Client: Which surface of the target does the binder cover?

Consultant: The target is a toxin from Bacillota, possibly one domain of it. An 82-residue minibinder lays its first and fourth helices over a helical face, where hydrophobic side chains lie beside charged ones, and reaches nearby loops. All structures and binding effects here are computed, with nothing made or measured.

Client: These are the sequences.

Target: MMAESVLIMNVITDKLRGKYLLRIKTLVSSDINGEHFTMVRTKKNIDFMYEYGLSIEDVKNIILNLSTEDCFSGPENDRDLSYEGWIFKFSPMFENVKLYIKIRVESSEKSVCLSVHEFGKYDEVK

Starting binder: MREEDFRKAEAVVEFMMNMINAPEEVRREVLRFMRENFKGMGSLRELFEAAAEILEGYYYGSPKFRAVLEVAEEVVEELEAQ

Predicted complex (target, then binder):
């Protein structure tokens, strides 16, 4: 049986994840030309898109289909102090592949996909 | 109010401070306030609101604090309803 403080932390965490996933989806769906949503063009992210033949619109659609059950980490503070906001990590299924998706919510107006690729393909630290 | 109710309020407030990465001196101020004043308060909600008001003095305008406060308020209401 979990301690009551752990139960309280889990409830708060779940509520925060739901609140921020809604914010992420709002920013993604209302985005025009990167105004509210961008994906970092790392080699890992670009390789994933190339391998699966995906556009940025396809990545947006993957994010729009996330559920809170896909969230396995967050809210987390960014280690880089120059960035405000929280980081959330998701492991949804996409066409029989488990993905690793990391998103930073920088403000009420901007979210950034930091990672999108196959889960477990790289040495990712939480 | 009861020690049990104090511990619930304390857990919520400690979680809030963890989420906003509050510095140690702020954490100590808030927790000391809660420990010293909970017996004179009528409910878990009353203690939580007083502690949250201290935090708001430090984090006014912070979007992280606002988000955490909203969720924490929901949890406190749920705990009160038990």
């Amino acid at each position: 049986m979990m301690a009551e403080s752990v139960l309280i932390m889990n409830v708060i965490t779940d509520k925060l994840r739901g609140k921020y996933l809604l914010r992420i989806k709002t920013l993604v769906s209302s985005d025009i030309n990167g105004e509210h949503f961008t994906m970092v063009r790392t080699k890992k992210n670009i390789d994933f898109m190339y391998e699966y033949g995906l556009s940025i619109e396809d990545v947006k659609n993957i994010i729009l289909n996330l559920s809170t059950e896909d969230c396995f980490s967050g809210p987390e503070n960014d280690r880089d102090l120059s960035y405000e906001g929280w980081i959330f990590k998701f492991s949804p299924m996409f066409e029989n592949v488990k993905l690793y998706i990391k998103i930073r919510v920088e403000s009420s107006e901007k979210s950034v996909c930091l990672s999108v690729h196959e889960f477990g393909k790289y040495d990712e630290v939480k | 109010m009861r020690e049990e109710d104090f511990r619930k309020a304390e857990a919520v407030v400690e979680f809030m401070m963890n989420m906003i990465n509050a510095p140690e001196e702020v954490r100590r101020e808030v927790l000391r306030f809660m420990r010293e004043n909970f017996k004179g308060m009528g409910s878990l909600r009353e203690l939580f609101e007083a502690a949250a008001e201290i935090l708001e003095g430090y984090y006014y305008g912070s979007p992280k604090f606002r988000a955490v406060l909203e969720v924490a308020e929901e949890v406190v209401e749920e705990l009160e309803a038990q």

Each round alters the running best binder. What does Val71Ala do?

Consultant: Predicted affinity falls. Val71, on the fourth helix, rests against the target's Ile12, Lys15 and Leu16, whereas alanine reaches only Leu16. Losing two methyl groups probably leaves this patch underfilled.

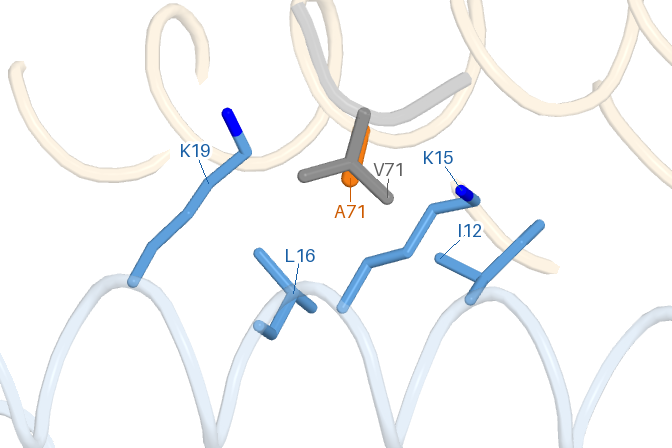
Val71Ala near the target's Ile12, Lys15, Leu16 and Lys19, with the old side chain gray, the new one orange and target residues blue. Dashes in these pictures mark polar contacts in a single prediction; the text follows the consensus of the predictions, so the two can differ.

Client: What about Glu70Asp+Val71Leu?

Consultant: The modelled interface deteriorates sharply, and the binder shifts. Asp70 lacks the glutamate's salt bridge to the target's Lys19. Leu71 keeps target Leu16 but trades Ile12 and Lys15 for Tyr20 and Trp86. This round alone cannot separate the two replacements.

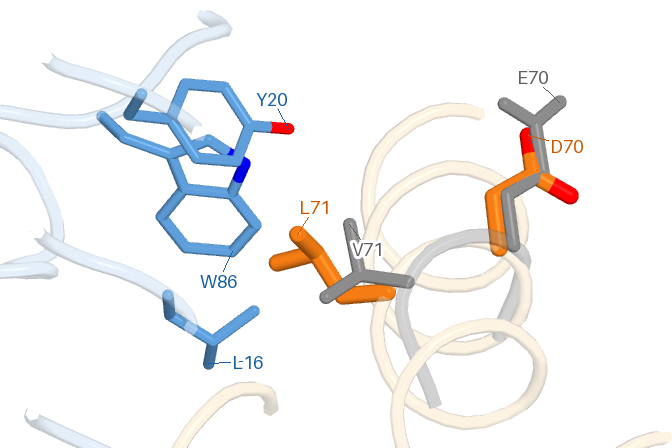
Glu70Asp+Val71Leu near the target's Leu16, Tyr20 and Trp86, with the old binder laid onto the new pose.

Client: And Val68Ile, on the same helix?

Consultant: It is predicted to be tolerated, without gain. Valine touches the target's Leu16 and Trp86; isoleucine, similarly branched and hydrophobic, retains only Trp86. The starting design stays.

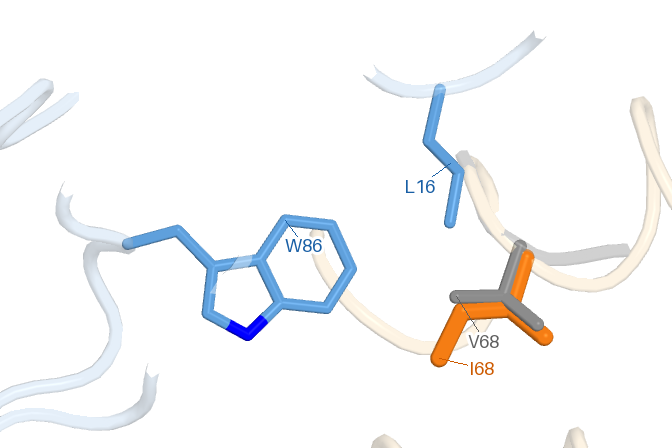
Val68Ile beside the target's Leu16 and Trp86.

Client: How does Lys64Pro fare?

Consultant: Predicted affinity decreases greatly. Lys64, early in the fourth helix, hydrogen-bonds to the target's Asn77 and lies against Gly85 and Trp86. Proline keeps only Trp86. It cannot donate that bond and also constrains the backbone, and either could matter.

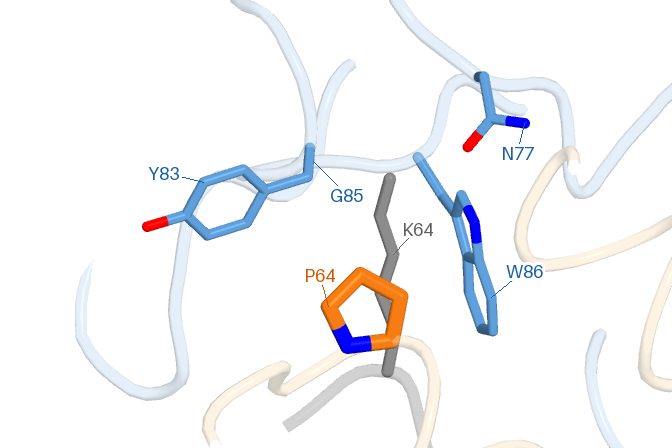
Lys64Pro with the target's Asn77, Tyr83, Gly85 and Trp86.

Client: And Lys64Arg?

Consultant: This is a poorer predicted binder. Arginine preserves the bond to target Asn77 and the Trp86 contact but loses Gly85. Charge and a hydrogen bond seem insufficient; lysine's slimmer tip may fit better.

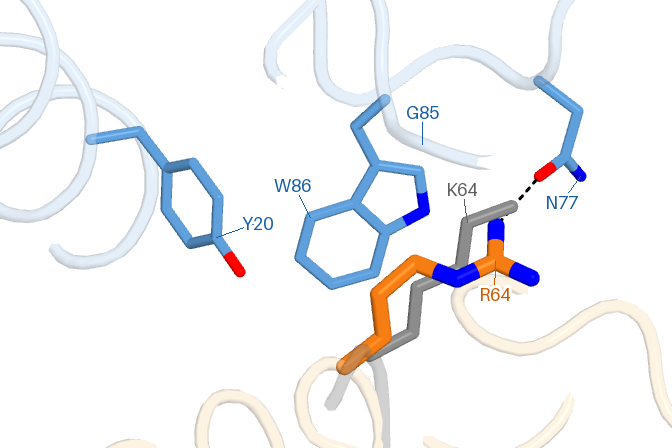
Lys64Arg with the target's Tyr20, Asn77, Gly85 and Trp86.

Client: What does Glu70Asp do alone?

Consultant: Predicted affinity is about level, so Glu70 remains. The shorter acid still pairs with the target's Lys19. That suggests the earlier double replacement suffered from Leu71, alone or in combination.

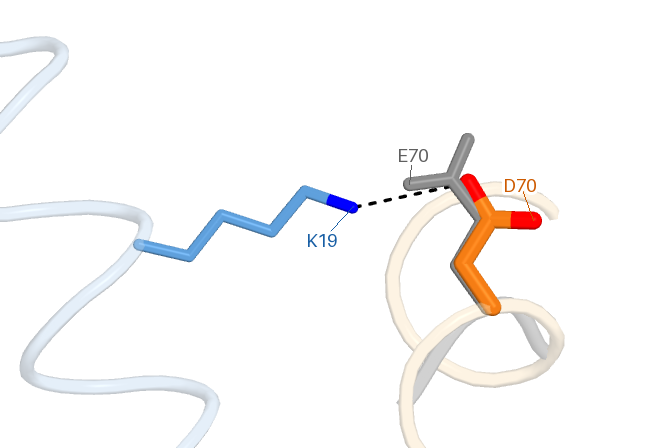
Glu70Asp beside the target's Lys19.

Client: What follows from Met19Phe+Val71Gln?

Consultant: The pair is predicted to be severely damaging. Met19, on the first helix, originally touches the target's Leu16 and Pro75. The variant has no reliable placement, so its contacts are unknown. A rigid ring might crowd that site, or polar glutamine might suit Val71's hydrophobic patch poorly, but neither is isolated.

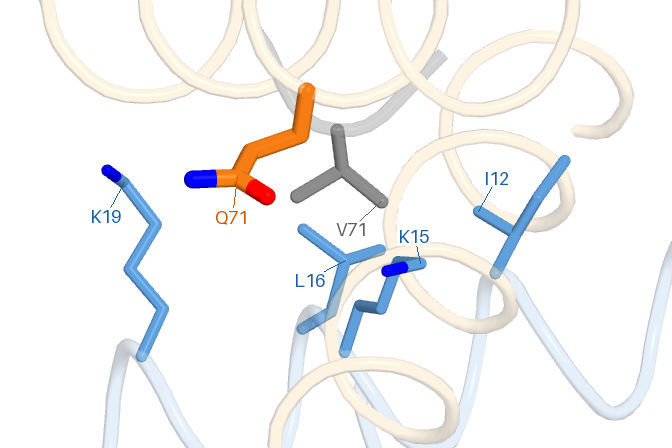
Val71Gln near the target's Ile12, Lys15, Leu16 and Lys19, with the variant laid onto the earlier pose.

Client: What about Glu70Lys?

Consultant: Predicted affinity decreases. The salt bridge to the target's Lys19 disappears, and the new lysine finds no stable partner. Since both acids serve here, negative charge appears to matter more than length.

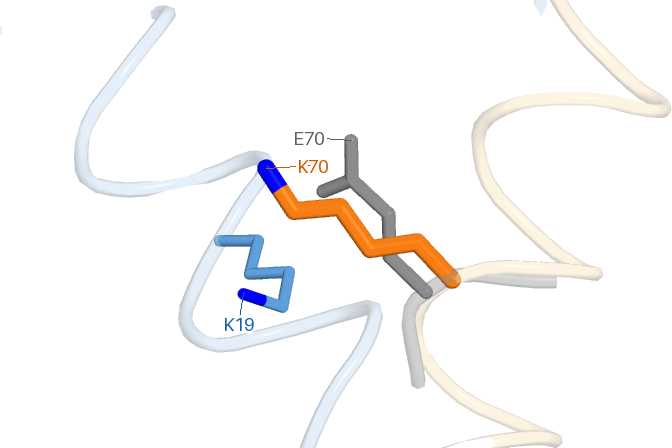
Glu70Lys beside the target's Lys19.

Client: And Ala11Ile+Phe15Leu, on the first helix?

Consultant: The result is a much poorer predicted binder, sitting in a different pose. Phe15 spans the target's Met9, Ile12, Thr13 and Leu16, whereas leucine meets Ser5, Ile8 and Met9. Binder position 11 moves from target Ser5 and Ile8 to Glu4. Either replacement could be responsible.

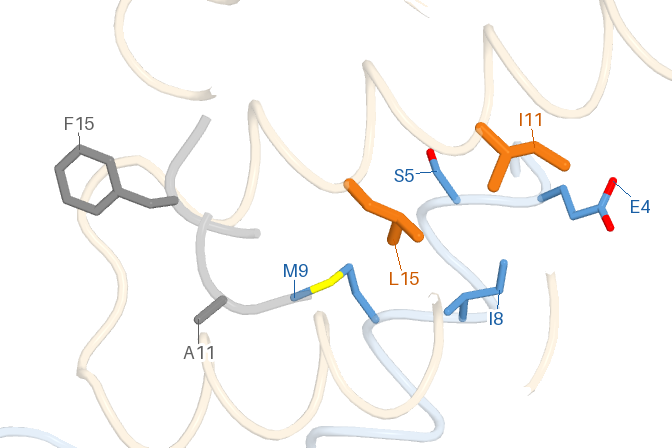
Ala11Ile+Phe15Leu near the target's Glu4, Ser5, Ile8 and Met9, with the old binder laid onto the new pose.

Client: What happens with Pro63Glu?

Consultant: Predicted affinity rises. Proline, early in the fourth helix, has no lasting contact with the target. Glutamate forms a salt bridge with target Arg23 and a hydrogen bond to the Ser108 backbone, plausibly extending the interface. This becomes the running best.

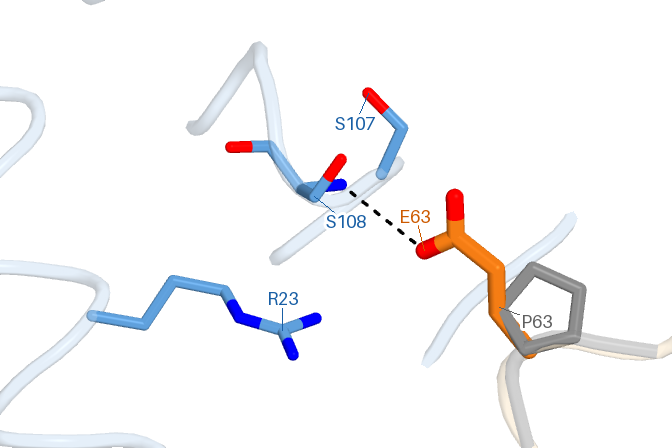
Pro63Glu with the target's Arg23, Ser107 and Ser108.

Client: From there, Glu63Gln+Glu74Asp?

Consultant: The modelled interface deteriorates. Neutral Gln63 loses both bonds and only grazes the target's Ser107 and Ser108. On the same helix, Glu74 pairs with target Lys15, which the shorter aspartate no longer holds. Both losses may contribute, and both glutamates stay.

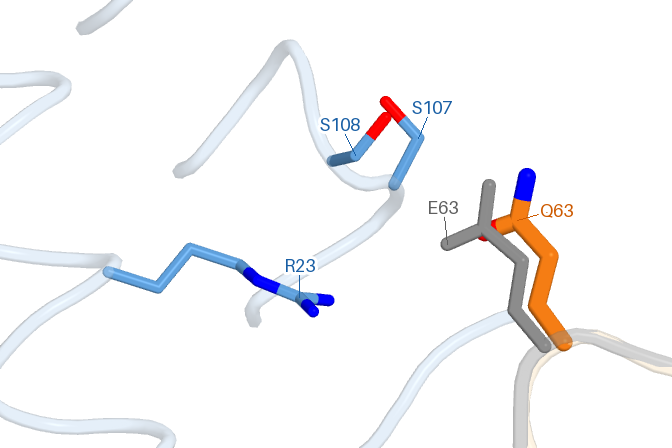
Glu63Gln with the target's Arg23, Ser107 and Ser108.

Client: How about Val75Arg, further along that helix?

Consultant: Predicted affinity hardly moves, and valine stays. Arginine keeps valine's contacts with the target's Ile12 and Lys15 and adds Ile8 and Val11. Placing a positive charge near Lys15 may offset the extra packing.

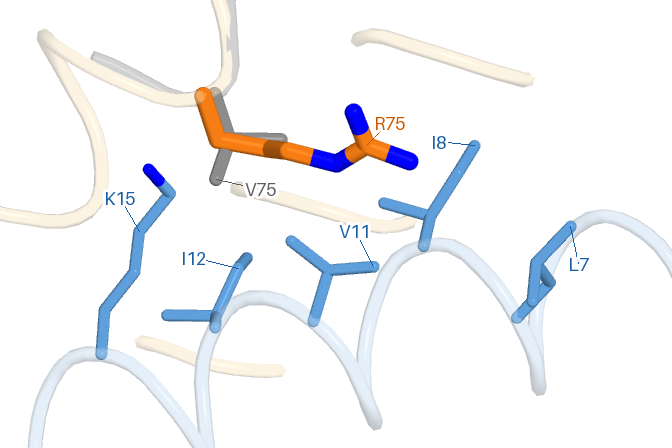
Val75Arg with the target's Leu7, Ile8, Val11, Ile12 and Lys15.

Client: And Ala11Ile by itself?

Consultant: It is predicted to be advantageous and joins the running best. Alanine at this stage touches only the target's Ser5; isoleucine also reaches Ile8, a natural hydrophobic partner. The binder's Met19 gains a backbone hydrogen bond to target Asn77 as well. This points to Leu15, or the pairing, as the earlier problem, although that design lacked Glu63.

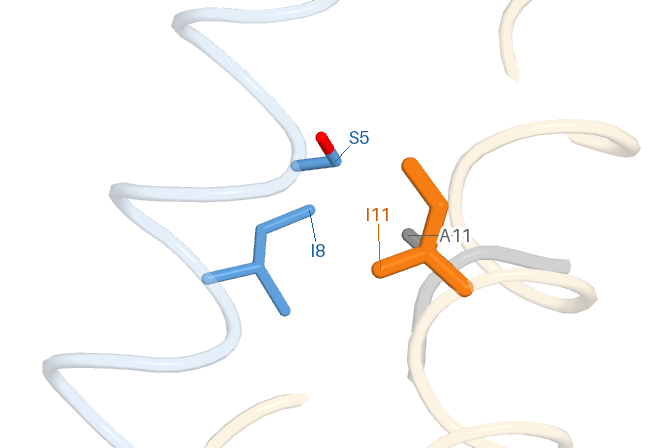
Ala11Ile beside the target's Ser5 and Ile8.

Client: What does Asn21Leu do?

Consultant: The modelled interface is essentially unchanged, so asparagine remains. From a binder loop, it brushes the target's Asn77 and Leu81. Leucine settles against Asn77, but the binder's Met19 loses a backbone hydrogen bond to target Trp86, perhaps cancelling any benefit.

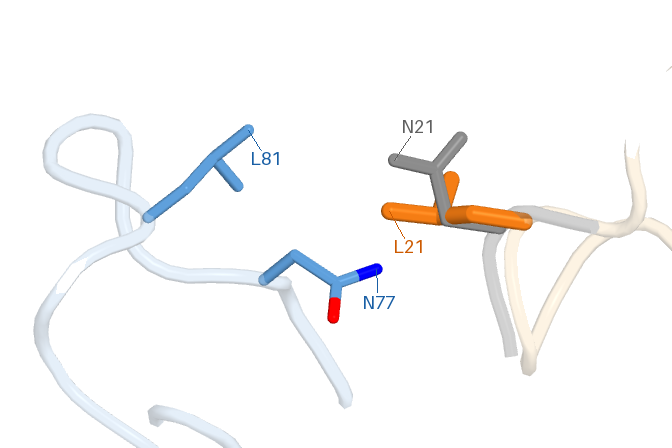
Asn21Leu near the target's Asn77 and Leu81.

Client: And Glu74Tyr?

Consultant: Predicted affinity falls, and the replacement is dropped. Tyrosine lies against the target's Lys15 but cannot reproduce the salt bridge. The binder's Val75 and Glu78 also lose hold of that lysine, which seems to prefer an acid to a ring.

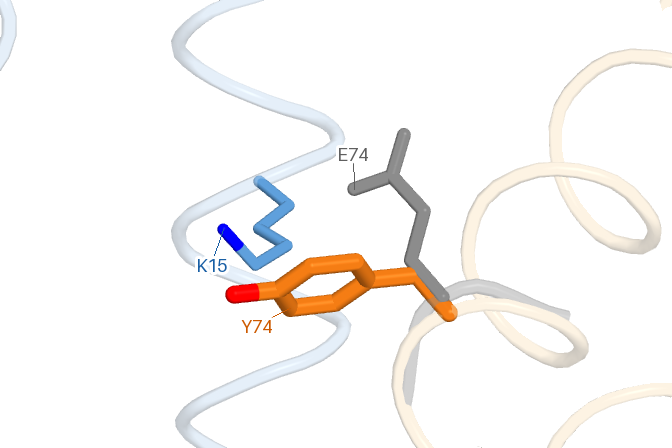
Glu74Tyr beside the target's Lys15.

Client: What about Phe15Tyr+Val68Leu?

Consultant: Predicted affinity increases, and both are kept. Phe15 by now touches the target's Met9 and Ile12; tyrosine retains those, adds Leu16 and hydrogen-bonds to Thr13, presumably through its hydroxyl. Val68 only skims target Leu16 and Trp86, while leucine sits against Trp86. Either or both could explain the gain.

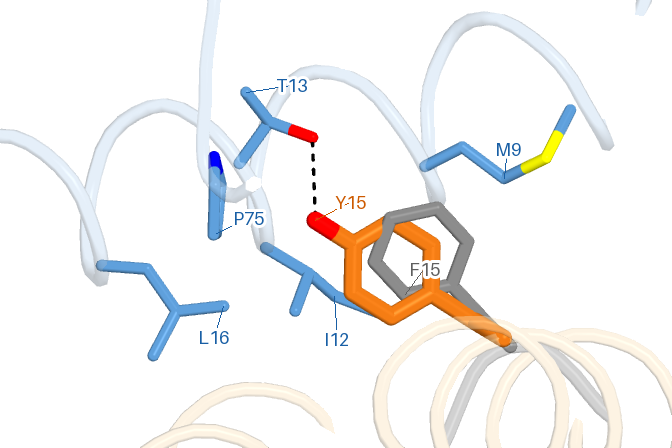
Phe15Tyr with the target's Met9, Ile12, Thr13, Leu16 and Pro75.

Client: Which design is best overall?

Consultant: The one carrying Ala11Ile+Phe15Tyr+Pro63Glu+Val68Leu. It is a far better predicted binder than the start, with a confidently modelled interface.

Final binder: MREEDFRKAEIVVEYMMNMINAPEEVRREVLRFMRENFKGMGSLRELFEAAAEILEGYYYGSEKFRALLEVAEEVVEELEAQ

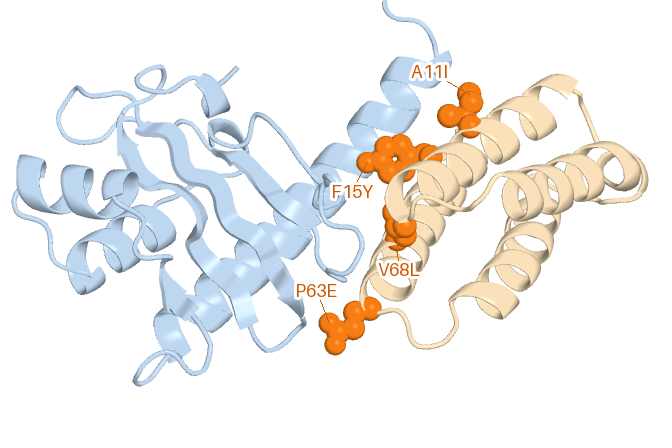
The final complex, with the target pale blue, the binder pale orange and side chains that differ from the start as orange spheres.

Client: So what does this target want from a binder?

Consultant: The predictions favor hydrophobic cover for the target's Ile8, Met9, Ile12 and Leu16, supplied by isoleucine at binder position 11, an aromatic ring at 15 and valine at 71. The best design pairs Tyr15, bonded to target Thr13, with Leu68 against target Trp86.

Around that core, they favor either acid at binder position 70 for target Lys19, glutamate at 74 for Lys15, and lysine at 64 for Asn77 and Gly85. Glutamate also suits binder position 63, though in the final model it holds target Ser107 and Ser108 without the Arg23 salt bridge.

They disfavor shrinking the binder's Val71, replacing Lys64 with proline or arginine, reversing the charge at 70 and putting tyrosine at 74. Leucine or glutamine at 71, leucine at 15 and phenylalanine at 19 are suspect, but appear only in pairs. Extra contact alone, as with Arg75, need not raise predicted affinity.